A lone arginine, on a loop just past a short strand, marked one edge of the binding site on an Rrf2 family transcriptional regulator from Cupriavidus. The binder was a 124-residue nanobody, numbered here sequentially, as is the target. Structures and binding outcomes were all computed; nothing was measured.

Target: MRLTEYTDYSLRVLLYVAVHPDELVTVQCIAETFGIPKNHLTKIVAHLGQLGFLTTVRGRCGGIALGMAPQKINLGKVVRATEPDFRLVECFASEGNRCIITGACGLRHVLASALAAYLAVLDSYTLKDLVKRPEALQRALSGASILPARIEKRAPQTH

Starting nanobody: QVQLQESGGGLEQAGDSLRLSCAASGLDISDYAMGWFRQAPGKEREFVAYIRWSGGITYYTNSVKGRFTISRDNAKNTVYLQMNSLKPEDTAVYYCARAEYGGDPDDPENYDYWGQGTQVTVSS

In silico complex, binder last:
Amino acid sequence: MRLTEYTDYSLRVLLYVAVHPDELVTVQCIAETFGIPKNHLTKIVAHLGQLGFLTTVRGRCGGIALGMAPQKINLGKVVRATEPDFRLVECFASEGNRCIITGACGLRHVLASALAAYLAVLDSYTLKDLVKRPEALQRALSGASILPARIEKRAPQTH
Amino acid sequence: QVQLQESGGGLEQAGDSLRLSCAASGLDISDYAMGWFRQAPGKEREFVAYIRWSGGITYYTNSVKGRFTISRDNAKNTVYLQMNSLKPEDTAVYYCARAEYGGDPDDPENYDYWGQGTQVTVSS
């Protein structure tokens, strides 16, 4: 089982803004920090804003920040909102299911229980839980802005 | 009863100052962003100011930037709007609102509770 790239990047955006709690940050700065194409992040930021997880401020001095207090951002809710589905096996799909034993299959019930346990763990955490000791994460994110492989791209002035 | 109640409106002269208060009762605002909106006669309701739950980020519409200051006292469950250098254009009913979700601070659809409003009138 693997989270999508979309969910991975969404979680990185939320972590980044959560450790900059009193400042507006730019999509460009996040893109450079994580080495992610800006157009992918623009779509992700727009979606996280629609879900209410981010606040966006327009204008020359604008940017993005966390849209809810971090203790109100449930990790399981983020993952469910950014994952298209949790189809572990064919028989989880109501359409396209070709398993001839679906009605009697004990394996389906075991896998459904495993998925429920997976989601239950995610549901027990908030964004605040992920950043309550932020110092090492803040240092790592600050260091990432000095990557040599990005010299050919003009970064925004971020002073 | 759950409500936001604005107070402090009144009649002022241009150049004067006025402070609006918004007290929440029956709901907690300490973990929520808060906003002020206003509606002049014959005009649509417009965004004025926004403050995050921590107080660390504020945002203002351009026409009030530098003149108005939003602040909050979470211990008193109250939000304030300090209005300096008042102009006749500031004449409106002022509404306090609580933001349920993030998004654009100036989008009224991001706000789940609204006050009844307080009238501010600025004469030249």
């Amino acid at each position: 089982m693997r989270l999508t790239e979309y969910t991975d990047y969404s979680l990185r955006v939320l972590l980044y803004v959560a450790v900059h709690p009193d400042e507006l940050v730019t999509v460009q700065c996040i893109a450079e920090t994580f080495g992610i194409p800006k157009n992918h992040l623009t779509k992700i930021v727009a979606h996280l804003g629609q879900l209410g997880f981010l606040t966006t401020v327009r204008g020359r001095c604008g940017g993005i920040a966390l849209g809810m207090a971090p203790q109100k951002i449930n990790l399981g809710k983020v993952v469910r909102a950014t994952e298209p589905d949790f189809r572990l096996v064919e028989c989880f799909a109501s359409e396209g299911n070709r398993c001839i034993i679906t009605g009697a299959c004990g394996l389906r019930h075991v896998l459904a229980s495993a998925l429920a346990a997976y989601l239950a763990v995610l549901d027990s955490y908030t964004l605040k839980d992920l950043v309550k000791r932020p110092e090492a994460l803040q240092r790592a994110l600050s260091g990432a802005s000095i990557l040599p492989a990005r010299i050919e791209k003009r970064a925004p002035q971020t002073h | 009863q759950v409500q936001l109640q604005e107070s402090g409106g009144g009649l002022e002269q241009a150049g004067d100052s006025l402070r609006l208060s918004c007290a929440a009762s029956g709901l907690d605002i300490s973990d929520y962003a808060m906003g002020w909106f206003r509606q002049a006669p014959g005009k649509e309701r417009e965004f004025v100011a926004y403050i995050r739950w921590s107080g660390g980020i504020t945002y203002y519409t351009n026409s009030v930037k530098g003149r108005f200051t939003i602040s909050r006292d979470n211990a008193k469950n109250t939000v304030y709007l300090q209005m300096n250098s008042l102009k006749p254009e500031d004449t409106a009913v002022y509404y306090c609102a609580r933001a349920e979700y993030g998004g654009d601070p100036d989008d009224p659809e991001n706000y789940d509770y609204w006050g009844q409003g307080t009238q501010v009138t600025v004469s030249s």

In the starting model, CDR3 lay along the target's Leu54–Val57 strand and reached that arginine, Arg58. CDR2 covered the target's Pro21–Leu24 loop and Leu66–Ala69, while CDR1 met its helical Gln71 and Lys72. Each design was built on and compared with the incumbent, the best nanobody so far.

## Design 1: CDR2 and CDR3

Asparagine in place of Arg52 and lysine in place of Gly103 were predicted to impair binding severely. Arg52 had hydrogen-bonded to the target's backbone at Pro21 and Leu66, and Gly103 had paired backbone to backbone with target Leu54 and Thr56. The variant could not be placed reliably, so its contacts were unknown.

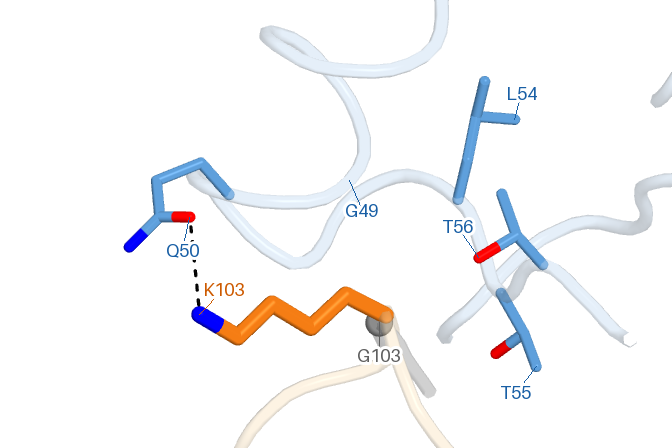
Lysine in place of Gly103 near target Leu54, Thr55 and Thr56, with old side chains gray, new ones orange and target residues blue. In every panel, a dashed line is a polar contact in that particular model; the text follows the consensus of the predictions, so the two can differ.

## Design 2: CDR2 and CDR3

With methionine in place of Tyr59 and asparagine in place of Gly103, the modelled interface deteriorated sharply. Tyr59 had rested against target Val57. Again no dependable binding mode emerged, suggesting that even a modest side chain at position 103 might obstruct backbone pairing.

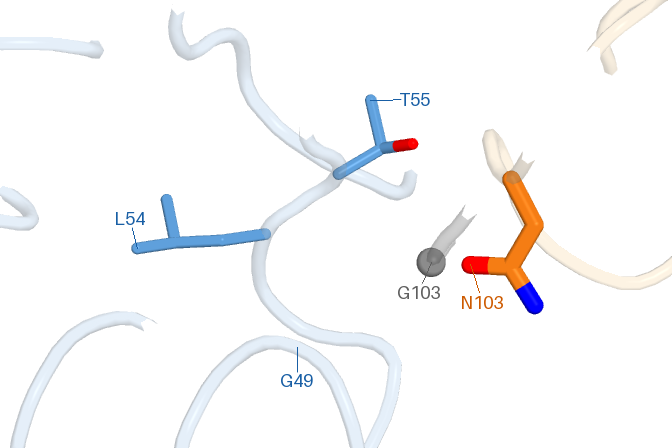
Asparagine in place of Gly103 near target Gly49, Leu54 and Thr55.

## Design 3: all three loops

Tryptophan in place of Tyr32, valine in place of Tyr50 and lysine in place of Gly103 gave a much poorer predicted binder. Tyr32 had leaned on target Lys72, and Tyr50 had only grazed target Thr55. Placement was uncertain, and loss of Gly103 was the feature shared with the preceding designs.

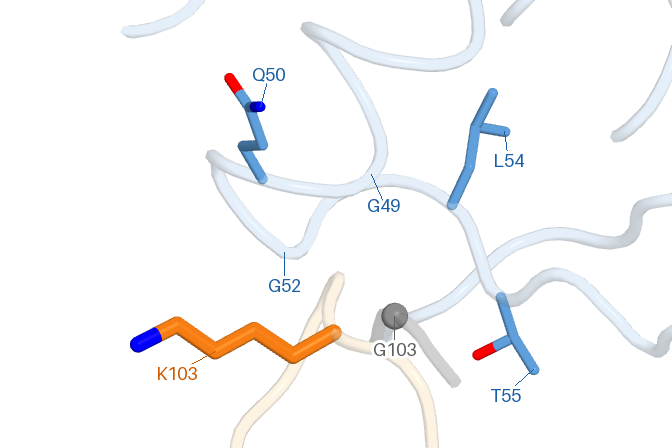
Lysine in place of Gly103, overlaid on the earlier pose near target Gly49, Leu54 and Thr55.

## Design 4: CDR3

Arginine in place of Tyr101 and glutamate in place of Asp104 were predicted to improve binding greatly, and this design became the incumbent. Tyr101 had lain against target Gly52 and Met68. Arg101 kept the Gly52 contact and hydrogen-bonded to the backbone of target Gln50, a role suited to its long, hydrogen-donating side chain. Glu104 retained the salt bridge to target Arg58 but lacked the aspartate's hydrogen bond to target Thr56. Neither substitution could be credited alone.

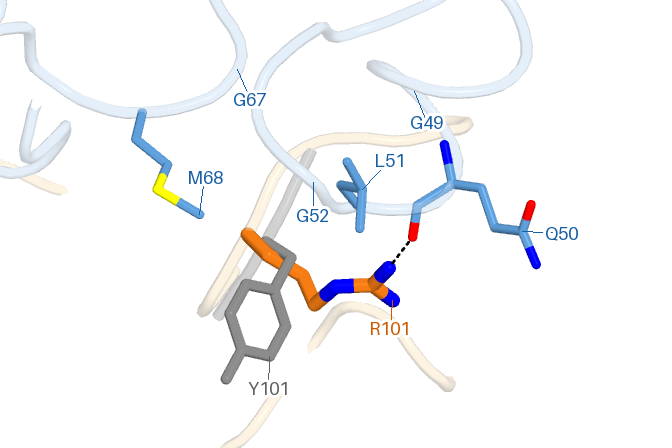
Arginine in place of Tyr101 near target Gln50, Gly52 and Met68.

## Design 5: CDR2 and CDR3

The nanobody with asparagine in place of Arg52, leucine in place of Ile57 and arginine in place of Gly103 was predicted to bind far more weakly. Asn52 hydrogen-bonded to target Asp22 instead of the backbone at Pro21 and Leu66. Leu57 touched target Leu24 and Pro156, whereas isoleucine had covered Asp22 through Leu24. Arg103 traded the pairing with target Leu54 and Thr56 for a backbone hydrogen bond to Thr55, and Arg101 lost its bond to target Gln50, suggesting a displaced CDR3.

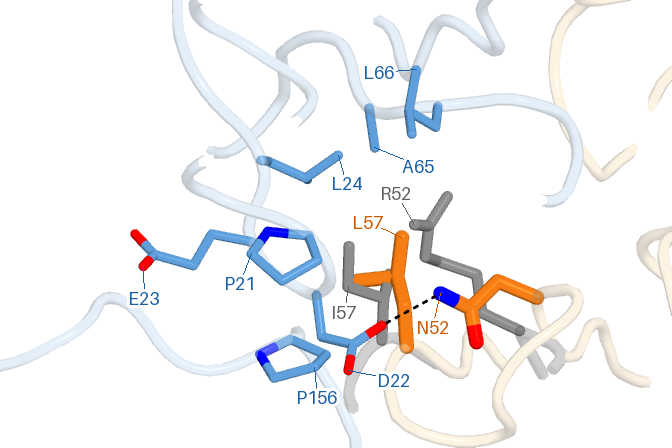
Leucine in place of Ile57 and asparagine in place of Arg52 near target Asp22, Leu24 and Pro156.

## Design 6: CDR3

Alanine in place of Gly102, with aspartate in place of Glu104, was predicted to be strongly deleterious. Gly102 had formed backbone hydrogen bonds with target Gly52 and Gly67, and the variant had no reliable placement. Because aspartate had reached target Arg58 in the starting model, the likelier cause was the added methyl group, in a spot where backbones approached closely.

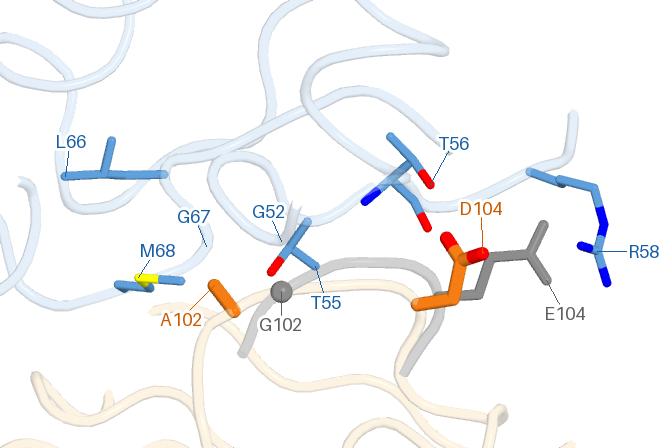
Alanine in place of Gly102 and aspartate in place of Glu104, overlaid on the earlier pose near target Gly52, Arg58 and Gly67.

## Design 7: CDR1 and CDR2

Valine in place of Tyr32, valine in place of Tyr50 and glycine in place of Ser54 made a poorer predicted binder. Val32 scarcely reached target Lys72, which the incumbent's tyrosine had both lain against and hydrogen-bonded. Val50 made no lasting contact, and Gly54 lacked the serine's hydrogen bond to target Asp22. The binder's Asp31 and Glu100 gained salt bridges to Lys72, apparently without offsetting these losses or those of hydrogen bonds to target Gln50 and Gln71.

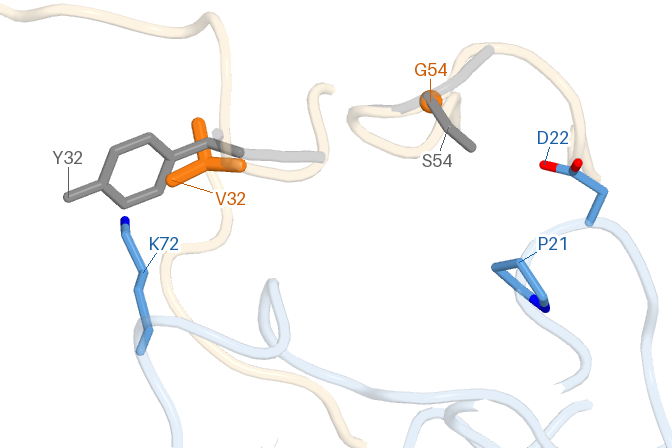
Valine in place of Tyr32 and glycine in place of Ser54 near target Asp22 and Lys72.

## Design 8: all three loops

Glutamine in place of Asp31, arginine in place of Ser54 and lysine in place of Arg101 were together predicted to be neutral, and the incumbent stayed. Gln31 preserved the hydrogen bond to target Gln71. Arg54 lay against target Pro21 and formed a salt bridge with Asp22, while Lys101 kept contact with target Gly52 but not the bond to Gln50. Gains and losses may have cancelled.

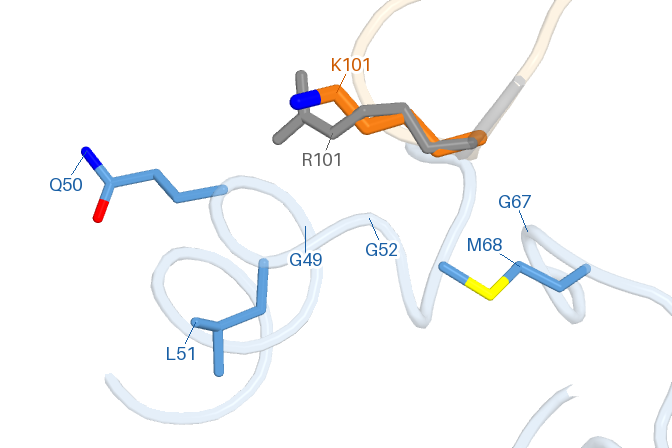
Lysine in place of Arg101 near target Gln50, Gly52 and Met68.

## Design 9: all three loops

With glutamate in place of Asp31, valine in place of Ile57 and alanine in place of Pro105, the modelled interface deteriorated. Glu31 added a salt bridge to target Lys72, and the binder's Val57 still covered target Asp22 through Leu24. Ala105 gained a backbone hydrogen bond to target Thr56 but lost the proline ring's contact with target Thr55 and Val57. That loss may have contributed, as may the lost bonds from Arg52 to target Leu66 and from Ser54 to target Asp22.

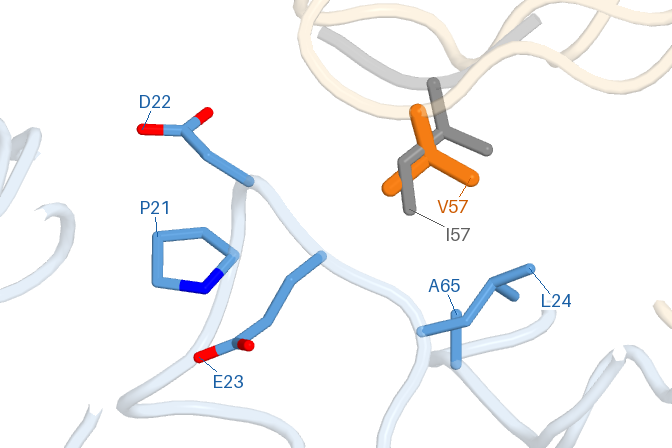
Valine in place of Ile57 near target Asp22, Glu23 and Leu24.

## Design 10: CDR1 and CDR3

Phenylalanine in place of Tyr32 and arginine in place of Gly103 were predicted to impair binding heavily. The variant found no trustworthy position on the target. Phenylalanine lacked the hydroxyl to hydrogen-bond with target Lys72, but the earlier designs pointed more toward the bulk added at position 103.

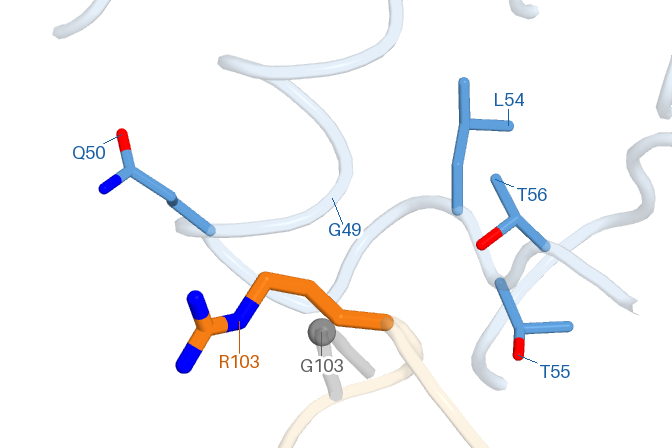
Arginine in place of Gly103 near target Leu54, Thr55 and Thr56.

## Design 11: CDR2 and CDR3

A design carrying leucine in place of Ile57 and lysine in place of Gly103 was predicted to bind much more weakly. Its placement was too uncertain to show whether leucine still covered the target's Asp22–Leu24 stretch. That substitution was conservative, so disrupted backbone pairing at position 103 seemed the likelier explanation.

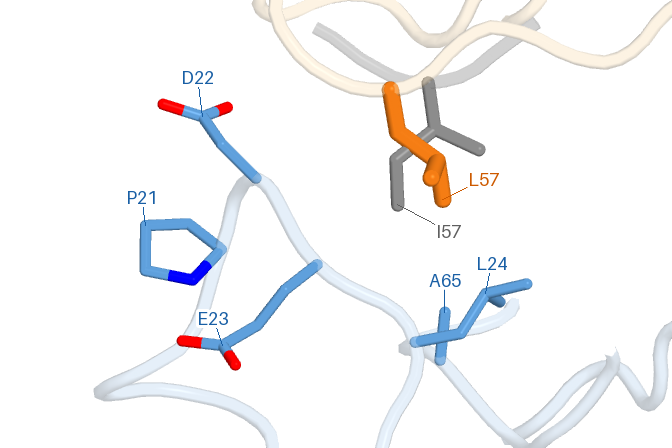
Leucine in place of Ile57 near target Asp22, Glu23 and Leu24.

## Design 12: CDR2

Alanine in place of Ile57 and serine in place of Tyr59 caused a large deterioration of the modelled interface. Ala57 merely brushed target Asp22, leaving Glu23 and Leu24, and Ser59 did not maintain the tyrosine's contact with target Val57. The binder's Tyr50 settled against target Thr55, but this evidently did not replace the lost nonpolar surface.

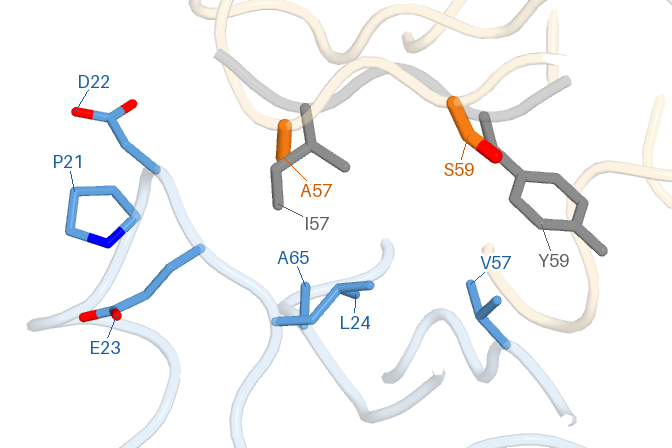
Alanine in place of Ile57 and serine in place of Tyr59 near target Asp22, Leu24 and Val57.

## Design 13: CDR3

Phenylalanine in place of Gly102, valine in place of Gly103 and valine in place of Pro105 yielded a far poorer predicted binder. The nanobody shifted on the target. Phe102 lay against target Thr55, Ala65 and Gly67, with backbone hydrogen bonds to Thr55 and Gly67, but the pairing with target Gly52, Leu54 and Thr56 disappeared. Val103 only skimmed Thr55, and Val105 made no stable contact. The larger side chains had probably been accommodated only by abandoning the original fit.

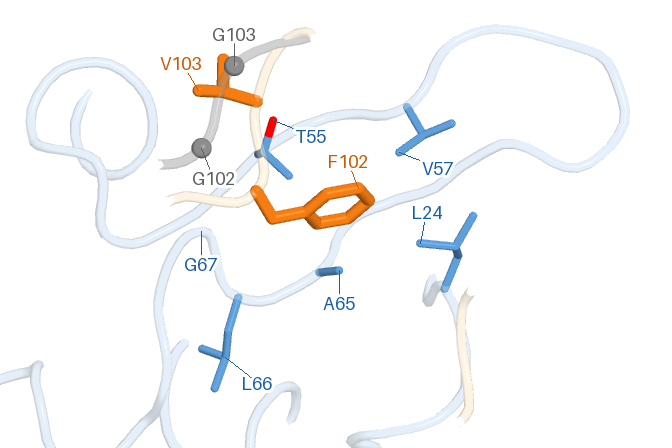
Phenylalanine in place of Gly102 and valine in place of Gly103 near target Thr55, Ala65 and Gly67, with the old binder overlaid on the new pose.

## Design 14: all three loops

Tryptophan in place of Tyr32, serine in place of Tyr50 and histidine in place of Arg101 were predicted to be highly deleterious. Trp32 still touched target Lys72 and His101 still touched target Gly52, but the hydrogen bonds to target Lys72 and Gln50 were gone. Ser50 lost the slight contact with target Thr55. These changes did not fully explain so large a decline.

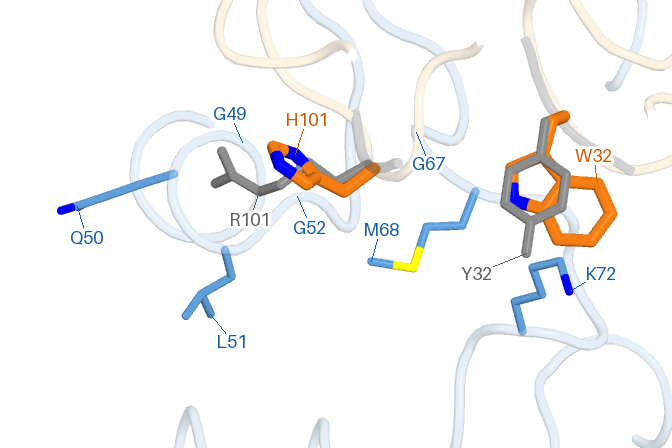
Histidine in place of Arg101 and tryptophan in place of Tyr32 near target Gln50, Gly52 and Lys72.

## Design 15: all three loops

With glutamate in place of Asp31, asparagine in place of Tyr50 and glutamate in place of Pro105, predicted binding became far weaker. Glu31 again formed a salt bridge with target Lys72, but Asn50 had no persistent contact and Glu105 only grazed target Thr55 through Val57. The binder's Arg52 and Ile57 also lost contact with target Pro21 and Leu24, respectively. Proline's rigid, nonpolar ring probably suited the strand better.

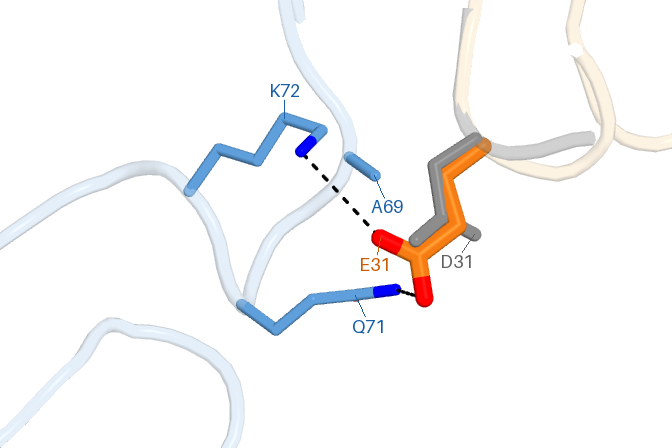
Glutamate in place of Asp31 near target Ala69, Gln71 and Lys72.

## Design 16: CDR1 and CDR2

Glutamate in place of Tyr32, asparagine in place of Arg52 and methionine in place of Ser54 improved the modelled interface, and all were carried into the new incumbent. Glu32 replaced the tyrosine's contacts with a salt bridge to target Lys72, although the binder's Arg98 now sat near that like charge. Asn52 gave up the arginine's bonds to the target backbone and hydrogen-bonded to target Asp22, as did the backbone of binder Gly56. Met54 exchanged the serine's hydrogen bond for contact with target Pro21 and Asp22. Individual contributions were unresolved, but Asn52 was evidently tolerated, which further implicated position 103 in designs 1 and 5.

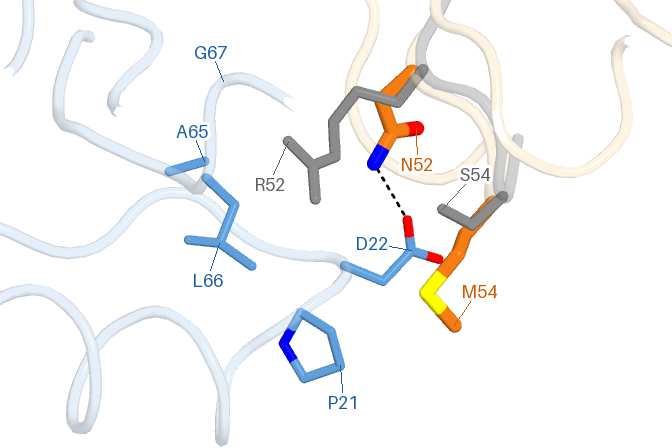
Asparagine in place of Arg52 and methionine in place of Ser54 near target Pro21, Asp22 and Leu66.

## Design 17: CDR3

Asparagine in place of Gly103 and aspartate in place of Glu104 were predicted to impair binding greatly. Asp104 kept the salt bridge to target Arg58, but Asn103 paired with the backbone of target Gly49 instead of Leu54 and Thr56. Gly102 lost its bond to target Gly67, and Pro105 left target Thr55 and Val57, consistent with a side chain at position 103 pushing the loop off the strand.

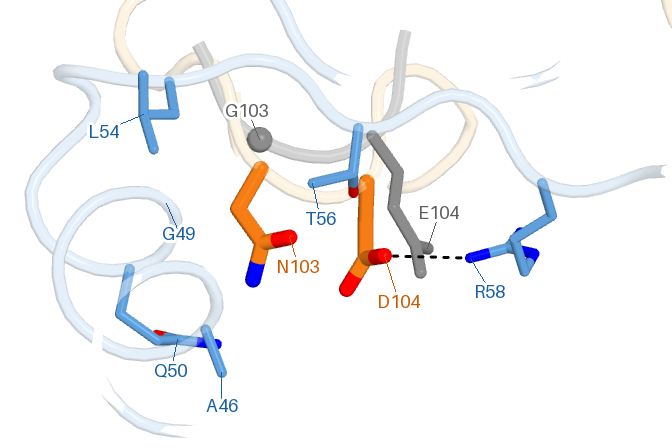
Asparagine in place of Gly103 and aspartate in place of Glu104 near target Gly49, Thr56 and Arg58.

## What the predictions favored

Design 16 was the best overall and a far better predicted binder than the starting nanobody. Its confidently modelled interface included the substitutions Glu32, Asn52, Met54, Arg101 and Glu104.

Final nanobody: QVQLQESGGGLEQAGDSLRLSCAASGLDISDEAMGWFRQAPGKEREFVAYINWMGGITYYTNSVKGRFTISRDNAKNTVYLQMNSLKPEDTAVYYCARAERGGEPDDPENYDYWGQGTQVTVSS

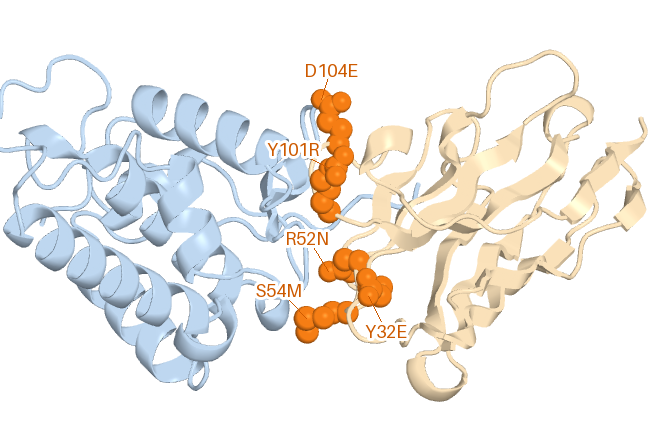
The final complex, with the target pale blue, the binder pale orange and side chains that differ from the start as orange spheres.

Above all, the predictions favored glycine at binder positions 102 and 103, allowing backbone pairing with target Gly52, Gly67, Leu54 and Thr56. Beside them, they favored arginine at 101 against target Gly52, an acid at 104 for target Arg58, and proline at 105 over target Thr55 and Val57.

In CDR2, the best model used a hydrogen-bond donor at 52 for target Asp22 and sizeable nonpolar or aromatic side chains elsewhere: Trp53 (never varied) on target Leu66–Ala69, Met54 on target Pro21 and Asp22, Ile57 on target Asp22–Leu24, and Tyr59 on target Val57. In CDR1, it used a hydrogen-bonding residue at 31 for target Gln71 and an acid at 32 for target Lys72.

Because substitutions always came in groups, these preferences remained inferences. The predictions argued against shrinking Ile57 and Tyr59 together, against replacing Pro105 or Tyr50 (despite the latter's slight contact), and most consistently against adding any side chain at binder position 102 or 103.